Supplementary note: side-chain swaps in a minibinder against a DUF4424 domain-containing protein

The site considered here sets a mixed chemical problem. Its centre is a β-strand rich in aromatic side chains, which offers both greasy surface and a backbone edge open to hydrogen bonding. Around it lie arginines, which favor acidic or polar partners, and acidic residues, which favor the opposite. A binder has to cover the aromatic surface, pair with the strand edge and place each charge opposite a suitable partner. The target is a DUF4424 domain-containing protein from unclassified Mesorhizobium, and the sequence shown may be only one domain of it. The binder is a 77-residue minibinder. All structures and all verdicts on binding below were computed; none was measured.

Target sequence: MRLRIMALALVALTGRVLASQVQGVEECRNITSDPERLACYDAIPTSGGEKAPVQLAKSFYNVLARDTYRGINAPRIELHVAFANSTDKPVKALSVLIRIRDAFGDDVLVTEAKMDIDIEPHTQSSATPYFYWEDNEFDPGSAYRRILNPVSSKTAQTDVTVKKILYRDGSVDSY

Starting binder sequence: QRRYEYEVRAFDRDGELLELLDADSRDEAKAIVEEELRDADPDVTEASMLRLDGNVAVPVLAARKDDDGDLELRELD

Modelled complex:
């Protein structure tokens, strides 16, 4: 019991160090000394290991063939997405990295996209929003053509990684 | 190359996509939603309107026909 209480006191001292580790680029920009400003930027943790507090919660594909009776004038593939907002702040937009791999784990599409999506605090969006790729018969290297086989055979391995969050208050977090 | 700014999806009671229509403006898209639910196909019970930006589609209006045949529209943006 007493040893755990002393450990809590030591954790309190390290808490200030942890808070300084979340400093952003804006704090570094305000340093007037060039060597100290450069050292500040060098001390910012890389964002590569941090999870965004807005995450993909659900995804599915919809493959639509040409069907002019329904108004589908080109074949298309849709990736429907829902995101969970674990923050106290309303989300206004996301920047994401979409990575689609075949059954062997090889990349067939890697692309960035921005989605204007409103997500209330502590809620999950619907899966109605989507990214889409239409066939172009004159472009055999199109995204549609590259993803068609793994998507249609249901073997695609899909990752949608949140890279930036725009909140309704105008603030932006990067990951 | 002109891109459409809006897309309307019309669905039946079972959630099956019956029609996909494009529009150049929000007002045109909303008029299409109302026409699809009111008069175009008695099987249409639900519609959504999405804003298109590049290869991204985000819903901006949901619409349905209630059991009395009245239209219910909800702006989402």
């Amino acid at each position: 019991m007493r040893l755990r209480i002393m450990a809590l006191a030591l954790v309190a001292l390290t808490g200030r160090v942890l808070a300084s580790q979340v400093q952003g680029v804006e704090e570094c920009r305000n340093i007037t000394s060039d060597p100290e400003r450069l050292a500040c930027y060098d001390a910012i943790p890389t964002s590569g290991g941090e999870k965004a507090p807005v995450q993909l919660a659900k995804s599915f594909y919809n493959v639509l063939a040409r069907d002019t009776y329904r108004g589908i004038n080109a074949p298309r593939i849709e990736l429907h997405v829902a995101f969970a907002n674990s923050t106290d702040k309303p989300v206004k937009a996301l920047s994401v990295l979409i990575r689609i791999r075949d059954a062997f784990g090889d990349d067939v599409l890697v692309t960035e996209a921005k989605m204007d999506i409103d997500i209330e605090p502590h809620t999950q969006s619907s899966a109605t929003p989507y990214f889409y790729w239409e066939d172009n018969e004159f472009d055999p290297g199109s995204a549609y053509r590259r993803i068609l086989n793994p998507v249609s055979s249901k073997t695609a391995q899909t990752d949608v990684t949140v890279k930036k969050i725009l909140y309704r208050d105008g603030s932006v977090d990067s990951y | 190359q002109r891109r459409y700014e809006y897309e309307v999806r019309a669905f039946d009671r079972d959630g099956e996509l019956l029609e996909l229509l494009d529009a150049d403006s929000r007002d045109e898209a909303k008029a299409i939603v109302e026409e699809e639910l009111r008069d175009a196909d008695p099987d249409v019970t639900e519609a959504s309107m999405l804003r298109l930006d590049g290869n991204v589609a985000v819903p901006v209006l949901a619409a349905r026909k209630d059991d009395d045949g009245d239209l219910e529209l909800r702006e989402l943006d």

In the starting model, binder strand 4 ran beside the target's aromatic strand. Ala57 formed backbone-to-backbone hydrogen bonds with Tyr130 and also packed on it, while Val56 lay against Met115 and Phe131, and Pro59 against Thr128 and Pro129. In the neighbouring loop, Asn55 bonded to the backbone of Tyr132 through both its own backbone and its side chain. On binder strand 1, Glu7 formed a salt bridge with target Arg76, and Arg9 formed one with target Glu78; both also hydrogen-bonded to Tyr130. On strand 2, Leu20 paired backbone to backbone with Arg70 and packed on Ile72. Leu50, on strand 3, rested on Tyr130. Each design below was compared with the working design, meaning the best one found up to that point.

The first design carried the swap L76Y, in the loop near the binder's C-terminus. Predicted affinity was essentially unchanged, and the working design stayed as it was. Leu76 had made only slight contact with target Asp118, and Tyr76 made no lasting contact at all. With so little interface at stake on either side, a neutral result was unsurprising.

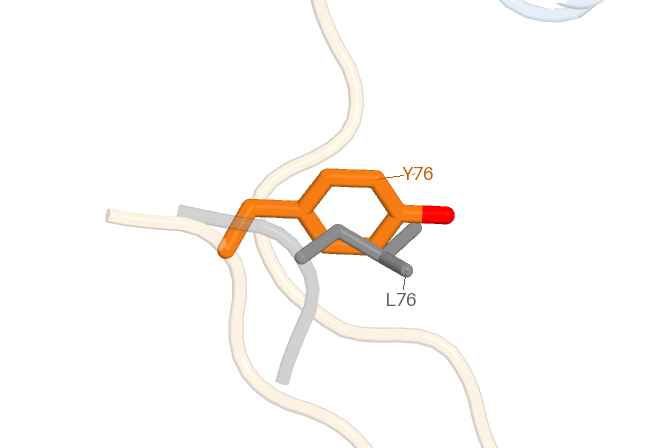
Close-up of L76Y, with the old side chain in gray and the new one in orange; target residues are drawn in blue in these views, but none is close enough to appear here. Here and below, any dashes link polar atoms that lie close in one sampled model; only those that persist from model to model count as bonds in the text.

The next design carried A57L, in the middle of binder strand 4. It was expected to hurt binding badly, and the swap was dropped. Ala57 had paired with Tyr130 through its backbone and packed against the same residue. With leucine, the model no longer settled on a reliable arrangement, so the new contacts cannot be read. A likely reason is size: leucine is much bulkier than alanine, at a point where the two chains run close together.

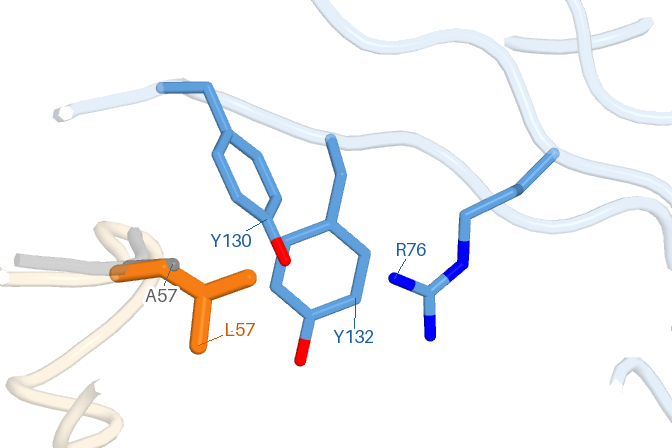
Close-up of A57L, laid onto the earlier design's pose, with target residues Arg76, Tyr130 and Tyr132.

E7P, on binder strand 1, followed. Predicted affinity was far lower, and the working design was kept. Glu7 had formed a salt bridge with target Arg76 and a hydrogen bond to Tyr130; Pro7 held no steady contact with the target. Proline has no charge to offer an arginine, which probably accounts for at least part of the loss.

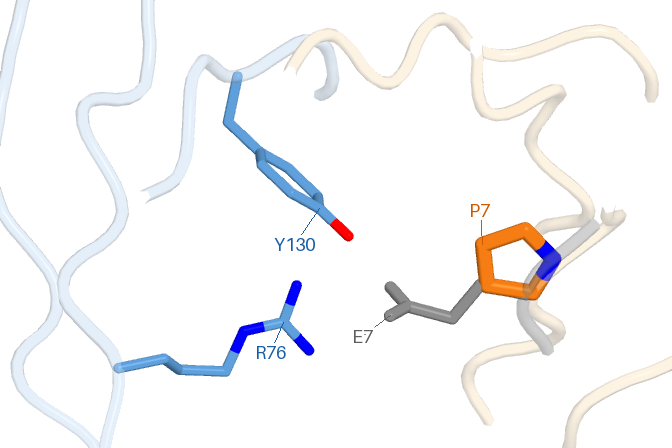
Close-up of E7P, with target residues Arg76 and Tyr130.

On binder strand 3, L50E was tried. The swap was expected to hurt, though less drastically than the previous two, and was not retained. Leu50 had packed on target Tyr130, whereas Glu50 only grazed it. Val58 also lost its packing on Met115, while Leu17 gained a contact with Leu64. A charged side chain is a poor match for an aromatic face, which probably explains the drop.

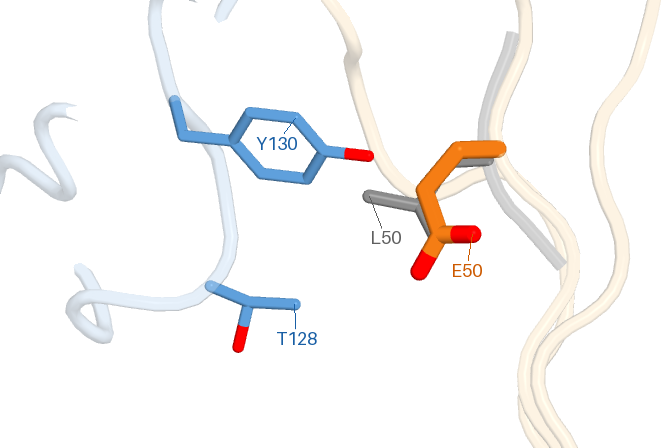
Close-up of L50E, with target residues Thr128 and Tyr130.

D22Y changed a residue on binder strand 2. Predicted affinity was higher, and the swap was carried forward. Asp22 had made no steady contact with the target, while Tyr22 formed a hydrogen bond to Arg76. The longer side chain, with its polar hydroxyl, plausibly let this position take part in the interface.

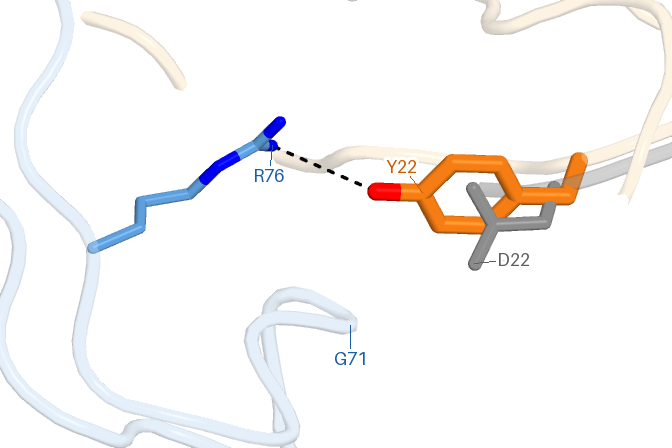
Close-up of D22Y, with target residues Gly71 and Arg76.

R9N+Y22Q+A57W were then made together, on strands 1, 2 and 4. The combination was expected to hurt severely, and the working design was unchanged. It put at risk Arg9's salt bridge with Glu78 and its contacts with Tyr130, the new Tyr22 bond to Arg76, and Ala57's pairing with Tyr130. No dependable pose emerged, so the three effects cannot be separated, although tryptophan is again far larger than the alanine it replaced.

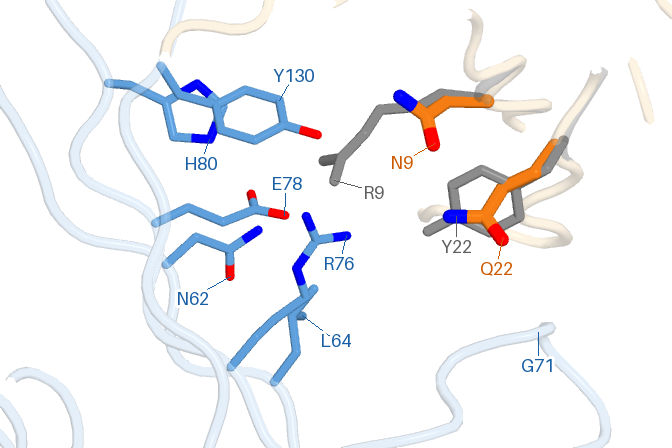
Close-up of R9N and Y22Q, laid onto the earlier design's pose, with target residues Asn62, Leu64, Gly71, Arg76, Glu78, His80 and Tyr130.

L18V+L50I+D77F came next, on strands 2 and 3 and in the C-terminal loop. Predicted affinity was much lower, and none of the three was kept. Residue 18 touched Arg70 only lightly before and after. Ile50 lost most of Leu50's packing on Tyr130, and Val58 let go of Met115. Against that, Phe77 packed on Asp116, Ile117 and Asp118, and the unchanged Ala57 gained a contact with Tyr132. The weaker cover over Tyr130 may have contributed, but the contacts do not fully explain so large a fall, and the swaps were not tested singly.

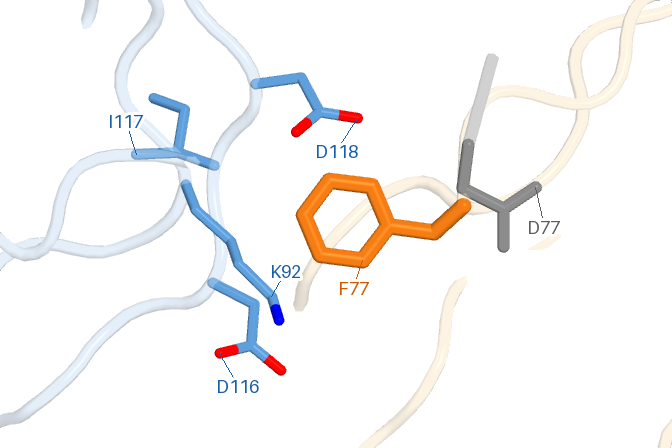
Close-up of D77F, with target residues Lys92, Asp116, Ile117 and Asp118.

L17I+L20W+A57I combined changes at and near strand 2 with another at position 57. The design was predicted to bind far less well and was set aside. In the working design, Leu17 gave a backbone hydrogen bond to Arg70, Leu20 paired with Arg70 and packed on Ile72, and Ala57 paired with Tyr130. The new model had no trustworthy pose, so blame cannot be divided, though isoleucine too is bulkier than alanine.

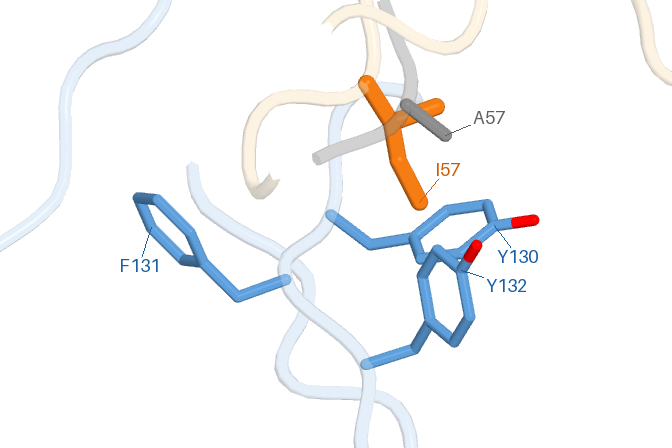
Close-up of A57I, laid onto the earlier design's pose, with target residues Tyr130, Phe131 and Tyr132.

E7R+A57L joined strand 1 to strand 4. A large loss was predicted, and the working design stood. Arg7 would replace the acidic partner of target Arg76 with a second positive charge, which should repel. However, A57L had already proved very costly by itself in the computation, so the extra harm from E7R is unknown. The pose was again unreliable.

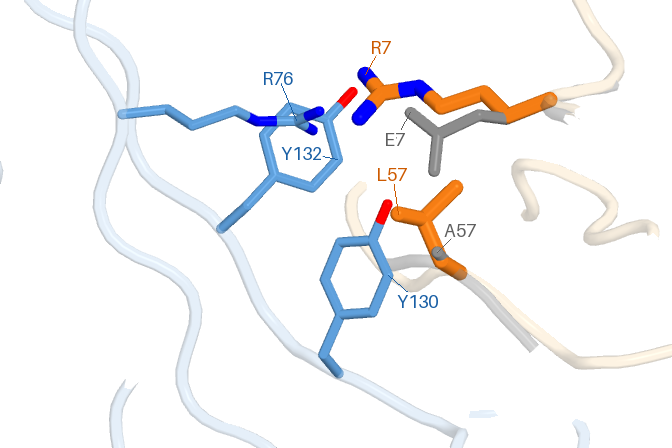
Close-up of E7R and A57L, laid onto the earlier design's pose, with target residues Arg76, Tyr130 and Tyr132.

E7Y+E19R+A57P altered strands 1, 2 and 4. The outcome was expected to be much poorer binding, and nothing was carried forward. Tyr7 gave up the negative charge facing Arg76, and Arg19 replaced a glutamate that had packed on target Arg70, putting like charges near each other. Without a firm pose, these remain concerns rather than explanations, and the share of each swap is undetermined.

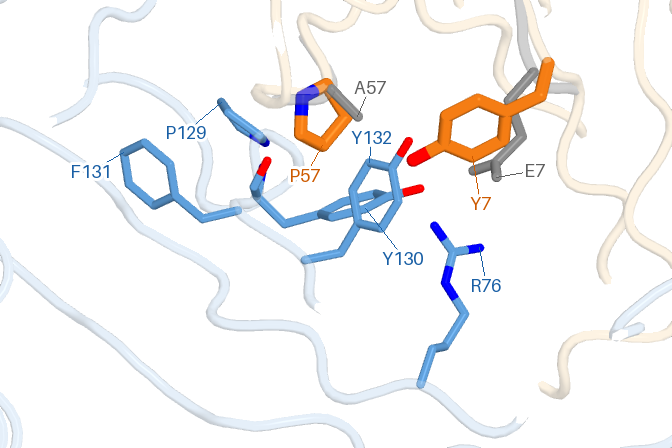
Close-up of A57P and E7Y, laid onto the earlier design's pose, with target residues Arg76, Pro129, Tyr130, Phe131 and Tyr132.

Y22Q+A57L paired a strand 2 change with leucine at position 57. Predicted affinity was far lower, and both were rejected. Tyr22's bond to Arg76 and Ala57's contacts with Tyr130 were both in play, but the model gave no clear arrangement. Because A57L alone had produced a loss of the same class, this design says little about glutamine at position 22.

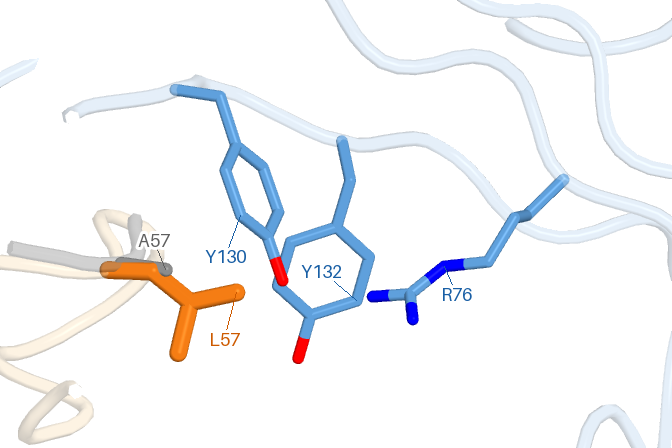
Close-up of A57L, laid onto the earlier design's pose, with target residues Arg76, Tyr130 and Tyr132.

L50F+R74E placed swaps on strands 3 and 5. Together they were expected to help, and both entered the working design. Leu50 had packed on Tyr130 alone; Phe50 packed on Tyr130 and Thr128. Residue 74 had no steady target contact as either arginine or glutamate, and Val58 lost its contact with Met115. The broader aromatic ring probably covered this patch better, but the pair was not split, so R74E may have played a part.

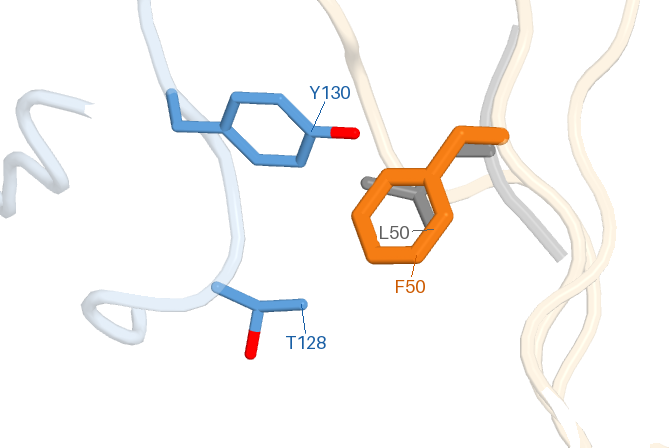
Close-up of L50F, with target residues Thr128 and Tyr130.

V56T+A57T+L61F all fell on strand 4. The design was predicted to be far weaker, and the working design was retained. Val56 had packed on Met115 and Phe131, and Ala57 had paired with Tyr130, while Leu61 had no steady target contact. Threonine is more polar than valine and larger than alanine, so either of the first two swaps could have done harm. The pose was too uncertain to decide.

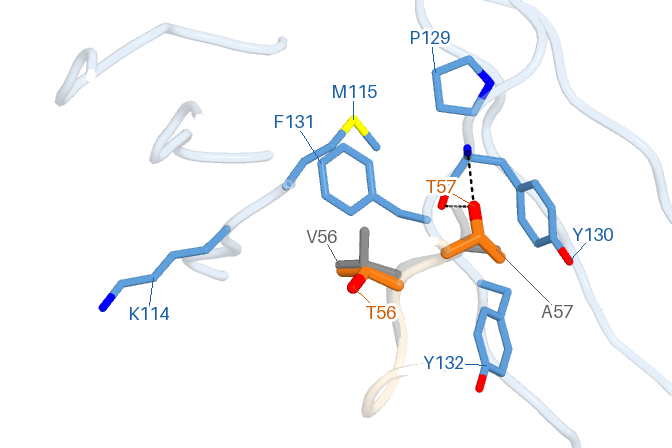
Close-up of A57T and V56T, with target residues Lys114, Met115, Pro129, Tyr130, Phe131 and Tyr132.

L20M+S48I+D53R changed one residue on strand 2 and two on strand 3. Predicted affinity was higher, and all three were carried forward. Met20 kept the pairing with Arg70 and the packing on Ile72, and added contact with Arg76. Ile48 packed on Thr128, where Ser48 had made no steady contact. Arg53 removed an acidic side chain from near target Asp116 without forming a lasting contact of its own. Tyr22 lost its hydrogen bond to Arg76, evidently an affordable cost. Added packing and relief of like charge are both plausible reasons, and the credit cannot be divided.

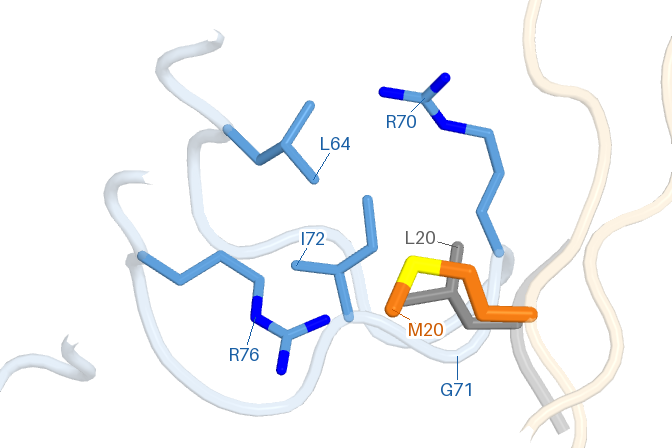
Close-up of L20M, with target residues Leu64, Arg70, Gly71, Ile72 and Arg76.

F50Y+R51K+N55L were tried on strand 3 and in the loop after it. No real change in affinity was predicted, so the working design was left alone. Tyr50 packed on Thr128 and Tyr130 just as Phe50 had, and residue 51 went from a faint touch on Asp116 to no steady contact. Leu55 kept the backbone pairing with Tyr132 but exchanged its side-chain hydrogen bond for packing on Ala113 and Phe131. That exchange of polar for greasy contact may have roughly balanced out.

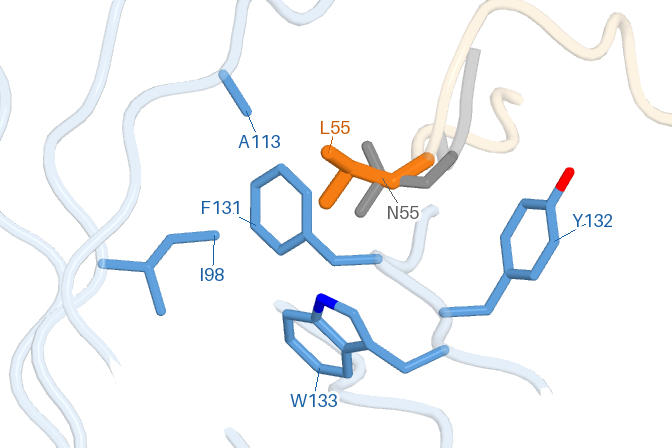
Close-up of N55L, with target residues Ile98, Ala113, Phe131, Tyr132 and Trp133.

E19K+N55M changed strand 2 and the same loop. The result was predicted to be level with the working design, which therefore stayed in place. Lys19 still packed on Arg70 despite the like charge, and Leu17 lost its backbone bond to that residue. Met55 kept the backbone pairing with Tyr132, gave up the side-chain bond, and packed on Phe131 and Trp133. Here too, gains and losses appear to have offset each other.

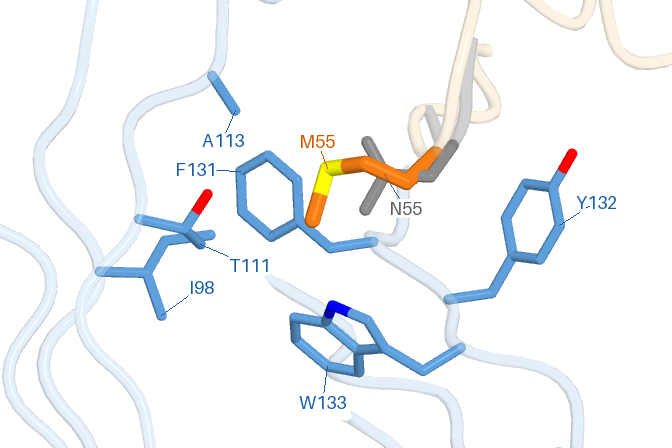
Close-up of N55M, with target residues Ile98, Thr111, Ala113, Phe131, Tyr132 and Trp133.

The best design overall was therefore the one that carried D22Y, L50F, R74E, L20M, S48I and D53R. Its predicted affinity was far higher than that of the starting binder, and its interface was modelled with confidence.

Final binder sequence: QRRYEYEVRAFDRDGELLEMLYADSRDEAKAIVEEELRDADPDVTEAIMFRLRGNVAVPVLAARKDDDGDLELEELD

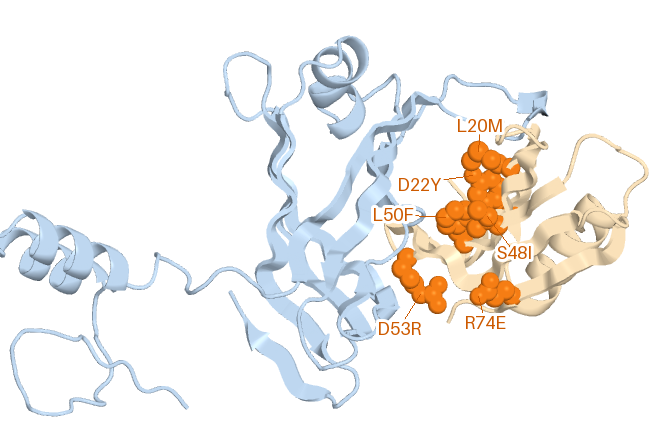
The whole final complex, with the target in pale blue, the binder in pale orange, and the side chains that differ from the start as orange spheres.

Taken together, the predictions favor a binder that keeps a small residue at position 57, beside target Tyr130. Every replacement tried there was larger than alanine and came with a severe predicted loss, though only leucine was tested alone. They also favor glutamate at position 7, opposite Arg76: proline was very costly by itself, while arginine and tyrosine were seen only alongside changes at position 57. Position 50 seems to want an aromatic side chain over Tyr130 and Thr128. Glutamate was worse there, isoleucine appeared in a much weaker combination, phenylalanine in a better one, and tyrosine in one that held level.

Other preferences are less certain. Tyrosine at position 22 was favored over aspartate when tested alone, even though its bond to Arg76 did not persist in the final model. Methionine at 20, isoleucine at 48 and arginine at 53 were favored only as a group, consistent with more greasy contact near Ile72 and Thr128 and no acid beside Asp116. Position 55 appears tolerant, since asparagine, leucine and methionine all preserved the backbone pairing with Tyr132. Valine at 56 and arginine at 9 make sensible contacts, but their replacements were never isolated. What the predictions advise against most clearly is bulk at position 57, loss of the acid at position 7, and a charged side chain at position 50.